Scientist: What stands out to me on this target is an exposed arginine near the start of its chain, held by an acidic residue of the binder. The target is a DUF427 domain-containing protein from Algihabitans albus, and the binder is a nanobody. Here are the two chains, each numbered straight along the sequence shown.
Target: MAETKQKPRIDVVDLSETLEVLFNGEIITRSSRAKVLFEGSLPARYYVPASDVRLELLRPTATKTHCPWKGEANYFSIEVGGKVAEDAVWSYRNPIPEMTKIAGLLSFYPERVDKLHLV
Starting nanobody: QVQLQESGGGLVQPGGSLRLSCAASGSISSILGTGWYRQPPGKQREWVATIFSSGRTAYADSVKGRFAISRDNAKNTVYLQMNDLKPEDTAVYYCNAFDVYSQSWGQGTQVTVSS

A model of the two together, with the target as the first chain:
């Protein structure tokens, strides 16, 4: 996550479109409860409830990152049929208080999955 | 690659209105949303409003009820109607178009709200 002297404004908005993520022939999530996060000029990021994700296909990893404006992110790889998307998923389990609306939601790197799109 | 050109900025008194335009050209077929960001003096660029490919709109809390985003598909143009302008709305306003992988920016248009 980008770090600056100034706190960027972060906006989180409910999305009515369905978010779908595909990897190695499987639908990893198909959620109508996604949120979109806007942070400064960074690419928009999409967050979905964990209950909308096929969690049995996720593998927690030891990777952690820290964002002063969101908190500590924990990471997961996606494994389907012996193929692995390394650290393709992150979550802020205990974000800073201003970011409670994304607590425990999952987000995906679009370049590390086969497709991420709104339907 | 989409190319974006903003227009419509200017100097306006508090309480006034402006309409910004963002004309899009080039490769547009994969765009998920088009919208506006702004960069106030000495601050980072911040999101203002988006119109998604579905036609649904979303706004930052600071502009809800005062700003309205719309799209004219025939002209490939997105508009931001800004009403009840306040000094804190002073910024360079940038048009943005994005898909899931990337985004494109216009060059910006200055909006100054001052008595």
């Amino acid at each position: 996550m980008a770090e600056t002297k100034q706190k960027p404004r972060i906006d989180v908005v409910d999305l009515s479109e369905t978010l779908e993520v595909l990897f190695n022939g499987e639908i990893i999530t198909r959620s109508s409860r996604a949120k979109v996060l806007f942070e400064g000029s960074l690419p928009a990021r999409y967050y979905v409830p964990a209950s909308d994700v096929r969690l049995e296909l996720l593998r927690p990893t030891a990777t952690k990152t820290h964002c002063p404006w969101k908190g500590e992110a924990n990471y997961f790889s996606i494994e389907v049929g012996g193929k692995v998307a390394e650290d393709a998923v992150w979550s802020y389990r205990n974000p800073i208080p201003e970011m409670t609306k994304i607590a425990g939601l999952l987000s995906f790197y679009p370049e590390r999955v086969d497709k991420l799109h709104l339907v | 690659q989409v190319q974006l050109q903003e227009s419509g900025g200017g100097l306006v008194q508090p309480g006034g209105s402006l309409r910004l335009s963002c004309a899009a050209s080039g490769s547009i077929s994969s765009i998920l949303g088009t919208g506006w960001y702004r960069q106030p003096p000495g601050k980072q660029r911040e999101w203002v409003a988006t119109i998604f490919s579905s036609g649904r709109t979303a706004y930052a809390d600071s502009v809800k009820g005062r700003f309205a985003i719309s799209r004219d598909n025939a002209k490939n143009t997105v508009y931001l109607q800004m009403n009840d302008l306040k000094p804190e709305d002073t910024a360079v306003y940038y048009c943005n178009a994005f898909d899931v992988y990337s985004q494109s920016w216009g060059q910006g248009t200055q909006v100054t709200v001052s008595s």
How does the starting design hold that arginine, and what surrounds it?

Colleague: The arginine is the target's Arg9. In the model, the binder's Glu46 forms a salt bridge with it, and the binder's Trp47 makes a backbone hydrogen bond to it while lying against the target's Asp11, Val13 and Phe38. Further along, binder residues 52 to 56 meet the target's Leu15, Ser16 and Glu17, and binder residues 100 and 101 meet its Pro110 and Leu116. Both the structures and the binding outcomes discussed here are computational estimates; nothing has been measured.

Scientist: Take a mutant with two replacements, Thr50 to Trp and Arg56 to His. Thr50 only grazes the target's Phe38, while the Arg56 side chain hydrogen-bonds to Ser16 and to the backbone of Asp14. What happens?

Colleague: A large predicted loss, so the starting design remains the template. The model no longer places the binder reliably, so there are no new contacts to read. Trp is far bulkier than Thr, and His is shorter than Arg; either could be responsible.

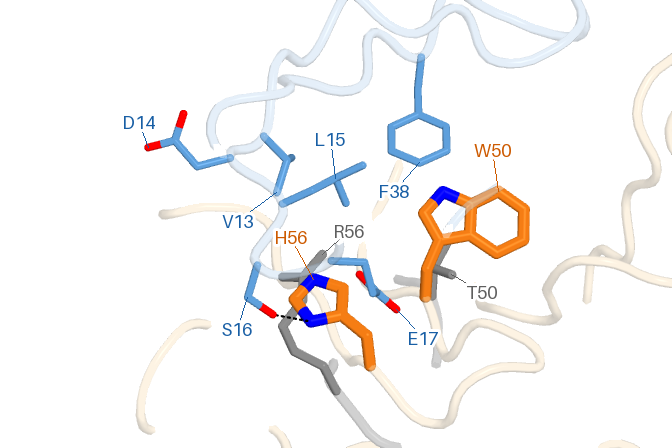
Close-up of Thr50 to Trp and Arg56 to His, with old side chains gray, new ones orange and the target's residues, including Phe38, Asp14 and Ser16, blue. These views use one predicted model apiece and draw its polar contacts as dashes; the text counts only contacts that most of the models share.

Scientist: Now Arg56 to Ser alone, giving up those same bonds to the target's Asp14 and Ser16?

Colleague: This mutant is predicted to strengthen binding by a large margin, and it becomes the template. Ser56 hydrogen-bonds to the target's Glu17, and the binder's Phe52 now rests against Glu17 too. A plausible reason is that a small polar side chain suits this spot beside an acid.

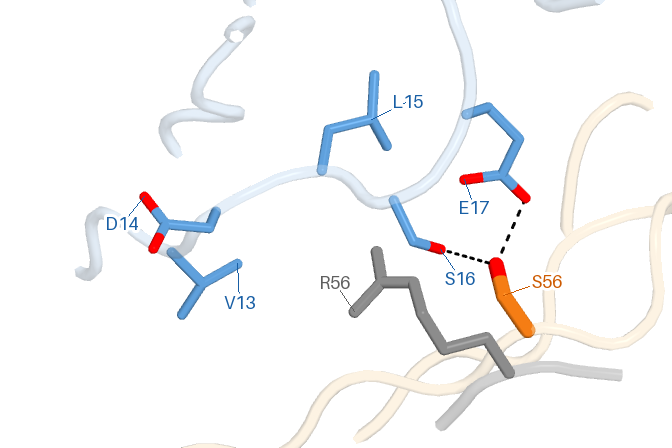
Close-up of Arg56 to Ser, with the target's Asp14, Ser16 and Glu17 among the residues drawn.

Scientist: Next, Val100 to Leu with Tyr101 to Pro. Val100 sits against the target's Pro110 and Leu116, and Tyr101 against Pro110.

Colleague: The mutant ranks worse, and the template stays. Leu100 keeps both contacts and adds the target's Tyr46, whereas Pro101 makes only faint contact with Pro110 and Glu111. The weaker touch at 101 may matter, but the pair can't be separated.

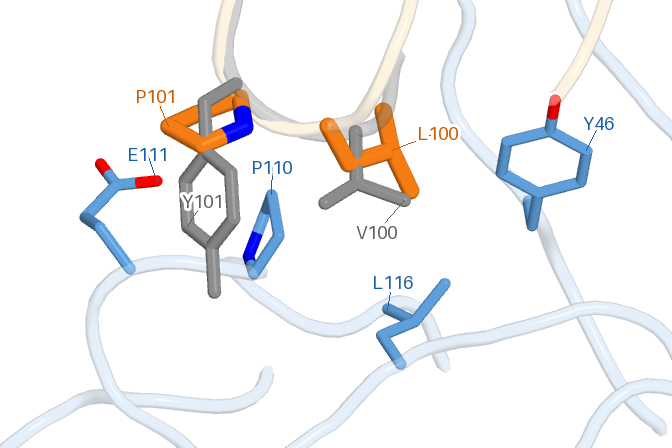
Close-up of Val100 to Leu and Tyr101 to Pro, with the target's Tyr46, Pro110, Glu111 and Leu116.

Scientist: What about Ser54 to Arg plus Tyr59 to Ile? Ser54 hydrogen-bonds to the target's Glu17 and lies against it; Tyr59 just brushes Val13.

Colleague: Predicted binding is about unchanged, so neither replacement is carried forward. Arg54 bonds to Glu17 through its backbone and reaches Val119 as well, and binder residues 55 and 56 add backbone bonds to Glu17. Against that, Phe52 leaves Glu17 and the binder's Gly42 loses a backbone bond to the target's Gln6. These gains and losses may roughly cancel.

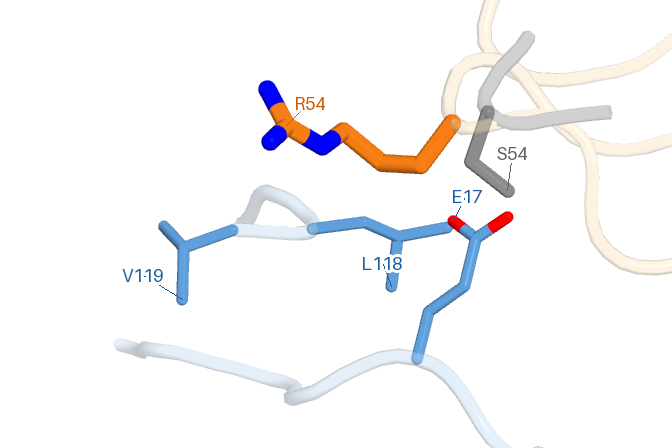
Close-up of Ser54 to Arg, with the target's Glu17, Leu118 and Val119.

Scientist: And Ser54 to Asn by itself, at the same contact with the target's Glu17?

Colleague: Predicted binding is much weaker, and the template holds. Asn54 still touches Glu17 but no longer hydrogen-bonds to it, and Ser56 loses its own bond there. Gly42's bond to Gln6 goes too, while Ala58 gains contact with the target's Val13. The likely cost is the lost hydrogen bonding around Glu17.

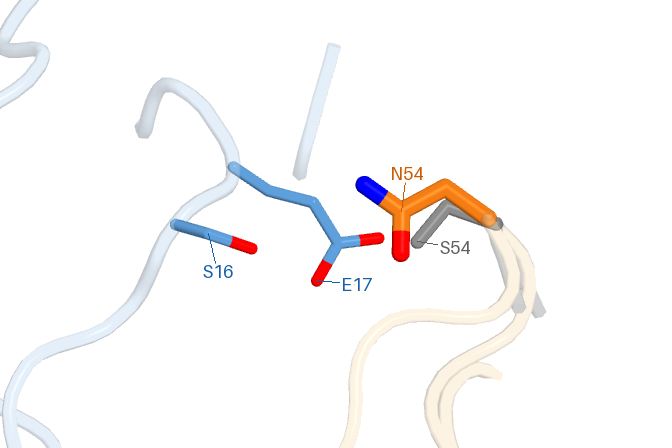
Close-up of Ser54 to Asn, with the target's Ser16 and Glu17.

Scientist: Here is a triple: Phe52 to Leu, Val100 to Tyr and Gln103 to Ser. Phe52 covers the target's Leu15, Glu17 and Leu118, Val100 meets Pro110 and Leu116, and the Gln103 side chain bonds to the backbone of Ser41.

Colleague: A large predicted loss; the template is kept. No dependable pose emerges, so the contacts cannot say which of the three is to blame.

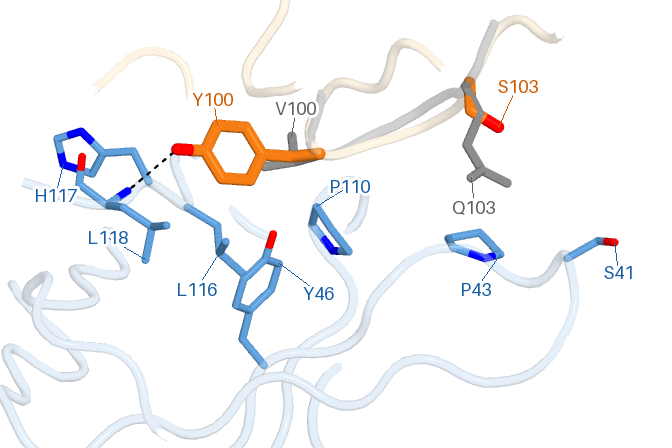
Close-up of Val100 to Tyr and Gln103 to Ser, with the target's Ser41, Pro110 and Leu116 among the residues drawn.

Scientist: Tyr101 to Leu, then, where Tyr101 rests on the target's Pro110?

Colleague: It ranks about level with the template, which is retained. Leu101 stays on Pro110 and also meets Glu111. Apparently a greasy side chain can stand in for the aromatic ring here.

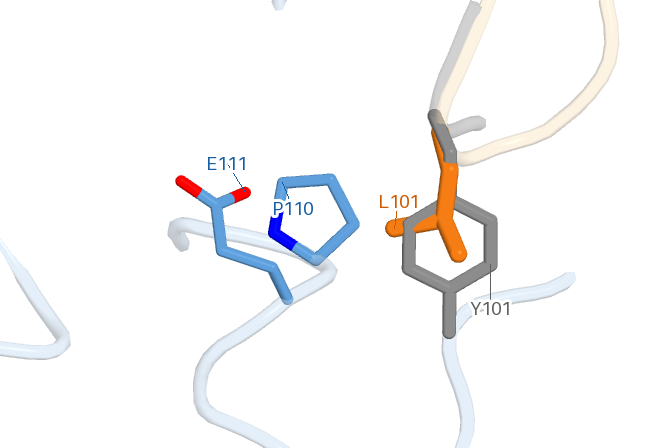
Close-up of Tyr101 to Leu, with the target's Pro110 and Glu111.

Scientist: Suppose Tyr101 becomes Trp instead, together with Phe98 to Leu. Phe98 makes slight contact with the target's Tyr46.

Colleague: That mutant ranks far worse, and the template stands. Trp101 moves off Pro110 onto Glu111, Leu98 has no lasting contact, and the binder's Gln103 picks up Pro43. Losing the Pro110 contact may contribute, though the two replacements are not tested apart.

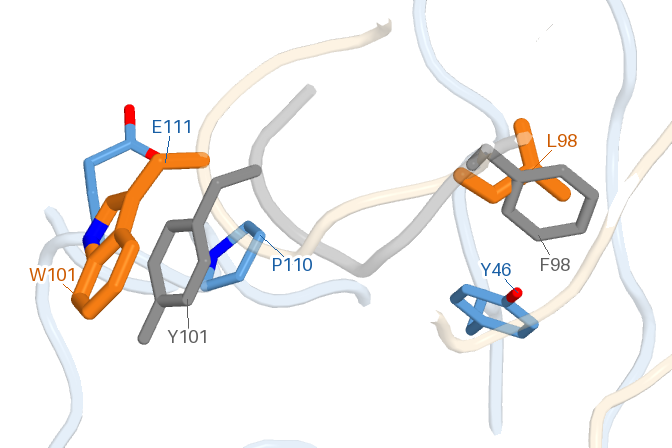
Close-up of Phe98 to Leu and Tyr101 to Trp, with the target's Tyr46, Pro110 and Glu111.

Scientist: What of Ser56 to Tyr with Val100 to Leu? Ser56 bonds to the target's Glu17, and Val100 sits on Pro110 and Leu116.

Colleague: Predicted binding is sharply reduced, leaving the template as it is. The model finds no trustworthy placement. Leu100 did have a modelled pose in its earlier pairing, so the large Tyr56 is a suspect, not a proven cause.

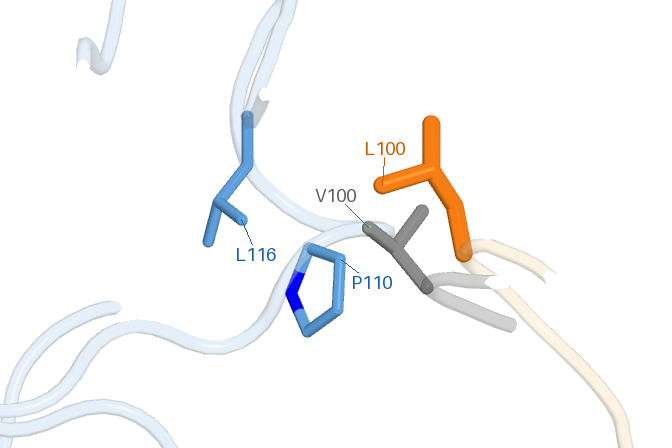
Close-up of Val100 to Leu, with the target's Pro110 and Leu116.

Scientist: Phe52 to Leu and Ser54 to Gly together? Phe52 spans the target's Leu15, Glu17 and Leu118, and Ser54 bonds to Glu17.

Colleague: This pair is predicted to weaken binding greatly, so it is dropped. Again the pose is unreliable. Leu offers less surface than Phe, which may hurt, but Gly54 is changed at the same time.

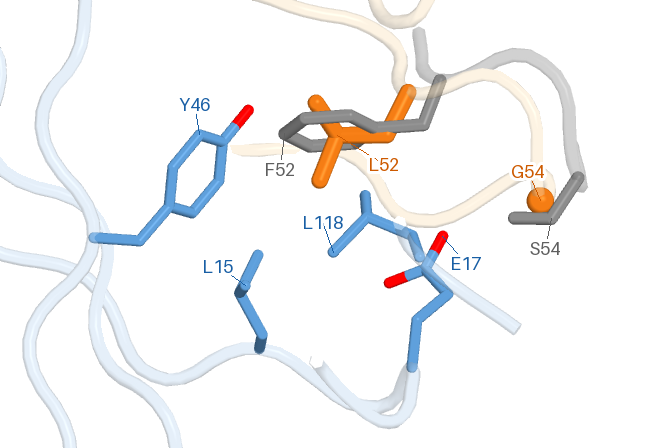
Close-up of Phe52 to Leu and Ser54 to Gly, with the target's Leu15, Glu17, Tyr46 and Leu118.

Scientist: Then Thr50 to Ile with Ser56 to Ala. Thr50 grazes the target's Phe38, and Ser56 bonds to Glu17.

Colleague: Another large predicted loss, with the template untouched and no pose to rely on. Ala's side chain cannot hydrogen-bond to Glu17 as Ser's does, a possible reason, but Ile50 may share the blame.

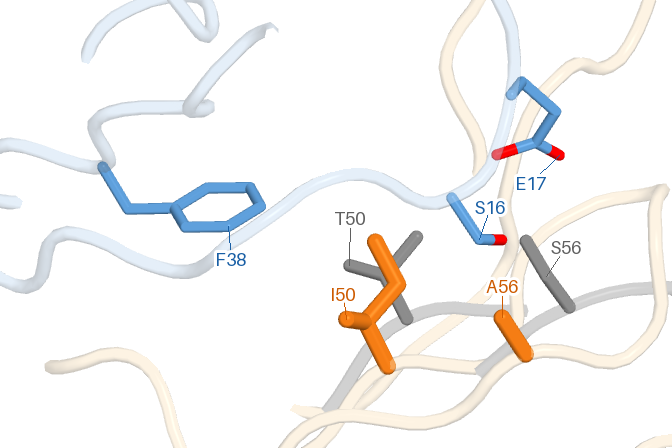
Close-up of Thr50 to Ile and Ser56 to Ala, with the target's Ser16, Glu17 and Phe38.

Scientist: Consider Ser54 to Gly with Val100 to Ala. Ser54 touches and bonds to the target's Glu17; Val100 lies on Pro110 and Leu116.

Colleague: Predicted binding is improved, and this mutant becomes the template. Gly54 and Gly55 both make backbone bonds to Glu17, while Ala100 keeps only Leu116. The binder's Leu32 now meets Tyr46, and Phe52 trades Glu17 for Val36; Gly42's bond to Gln6 is lost. Smaller side chains may let the neighbours settle better, though the pair shares the credit.

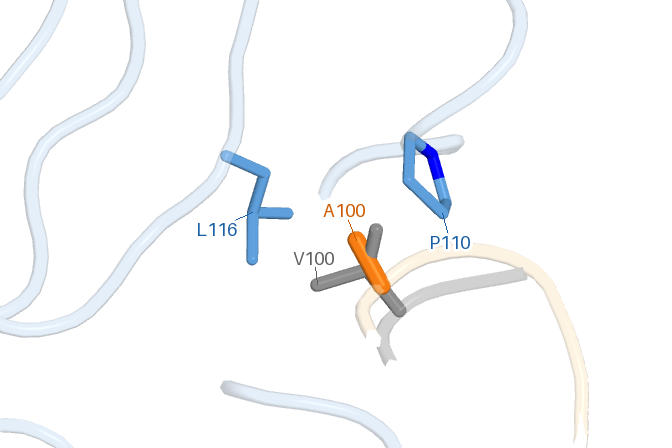
Close-up of Val100 to Ala, with the target's Pro110 and Leu116.

Scientist: On that template, Leu32 to Phe and Phe52 to Tyr? Leu32 touches the target's Tyr46 and Leu118, and Phe52 covers Leu15, Val36 and Leu118.

Colleague: Predicted binding is practically unchanged, so the template stays. Phe32 spreads over Tyr46, Leu116, His117 and Leu118, and Tyr52 exchanges Val36 for Glu17. However, the backbone bonds from residues 54, 55 and 56 to Glu17 disappear, which may offset the added aromatic contact.

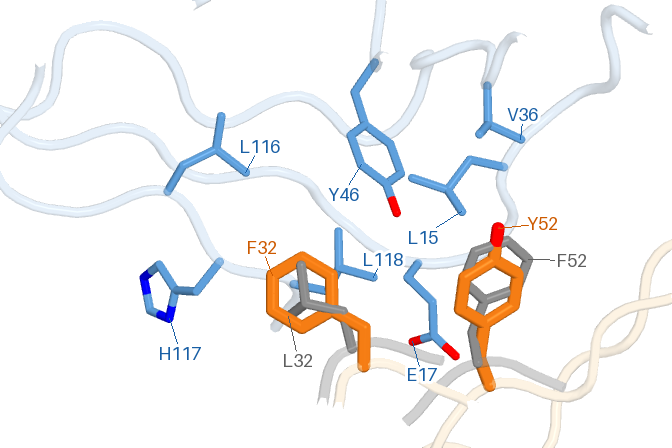
Close-up of Leu32 to Phe and Phe52 to Tyr, with the target's Leu15, Glu17, Tyr46 and Leu118 among the residues drawn.

Scientist: Another triple: Phe52 to Leu, Ser53 to Gly and Ala100 to Val. Phe52 has the contacts just described, Ser53 skims the target's Glu17 and Leu118, and Ala100 sits on Leu116.

Colleague: It ranks far worse and is not kept. The pose is lost once more. Val100 was accommodated in an earlier template, so it is unlikely to be the whole story, but nothing here isolates the cause.

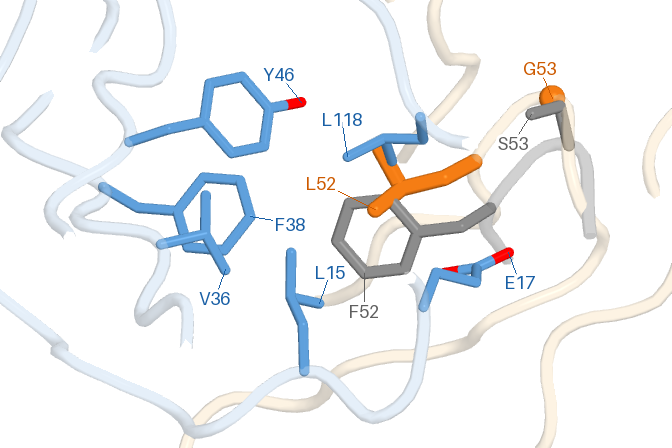
Close-up of Phe52 to Leu and Ser53 to Gly, with the target's Leu15, Glu17, Val36 and Leu118 among the residues drawn.

Scientist: And Ile31 to Phe, Ser53 to Arg and Tyr101 to Ser? Ile31 has no steady contact, Ser53 skims the target's Glu17 and Leu118, and Tyr101 lies on Pro110 and Glu111.

Colleague: The mutant shows a predicted gain and becomes the template. Phe31 still touches nothing steadily, Arg53 makes the same light contacts as Ser53, and Ser101 only brushes Pro110. Nearby, Ser56 now rests on Glu17 and Ala100 on Pro110. These shifts explain the gain only in part, and no single replacement can claim it.

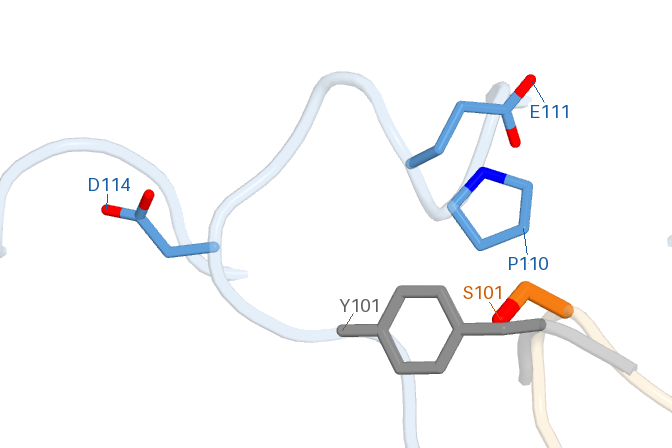
Close-up of Tyr101 to Ser, with the target's Pro110, Glu111 and Asp114.

Scientist: Next, Leu32 to Arg with Phe52 to Asn. Leu32 touches the target's Tyr46 and His117; Phe52 covers Leu15, Val36 and Leu118.

Colleague: A large predicted loss, so the template is unchanged. Arg32 meets Tyr46 and Leu116, and Asn52 bonds to Glu17 but gives up Leu15 and Val36. Backbone bonds from residues 55 and 56 to Glu17 vanish as well. Putting polar groups against a largely greasy patch is the likely problem.

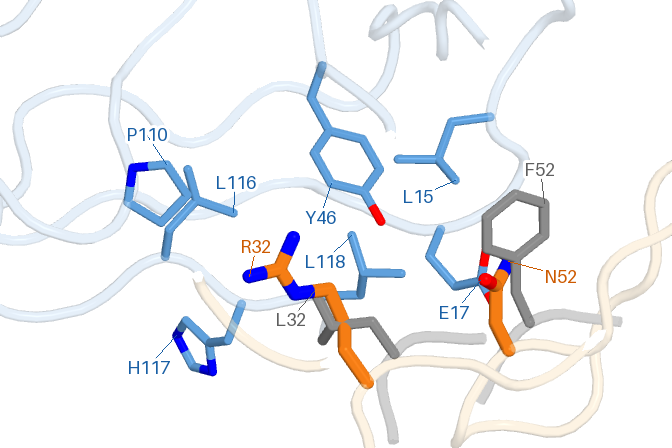
Close-up of Leu32 to Arg and Phe52 to Asn, with the target's Leu15, Glu17, Tyr46 and Leu118 among the residues drawn.

Scientist: Which design finishes on top?

Colleague: The one carrying Phe31, Arg53, Gly54, Ser56, Ala100 and Ser101. It ranks far better than the starting design in the predictions.
Final nanobody: QVQLQESGGGLVQPGGSLRLSCAASGSISSFLGTGWYRQPPGKQREWVATIFRGGSTAYADSVKGRFAISRDNAKNTVYLQMNDLKPEDTAVYYCNAFDASSQSWGQGTQVTVSS

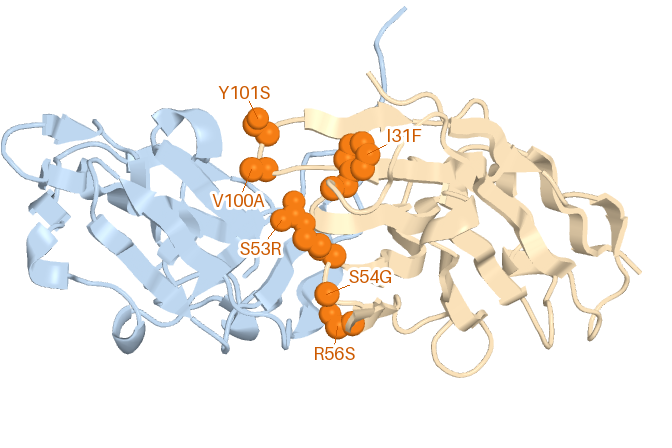
The whole final complex, with the target pale blue, the binder pale orange and the side chains that differ from the start shown as orange spheres.

Scientist: So what does this target want from a binder?

Colleague: The predictions favor an acid at binder position 46 for the target's Arg9 and Trp47 against Asp11, Val13 and Phe38, though neither was varied. At 52 they favor an aromatic over Leu15 and Leu118: Phe stays throughout, Tyr is tolerated alongside Phe32, and every mutant with Leu or Asn there loses badly, always with other changes present.

Around the target's Glu17, they favor Ser at 56, the one clear single-replacement gain. His, Tyr and Ala there all sit in failed pairs. Position 54 accepts Ser, and Gly or Arg in some combinations, but Asn alone is costly.

At 100, small Ala or Val suits Pro110 and Leu116; Leu and Tyr appear only in losing combinations. Position 101 is more forgiving: Tyr and Leu rank alike, and Ser belongs to a winning triple, while Trp and Pro appear in losing pairs. I'd also avoid Trp or Ile at 50 and Arg at 32, with the caution that none was tested alone.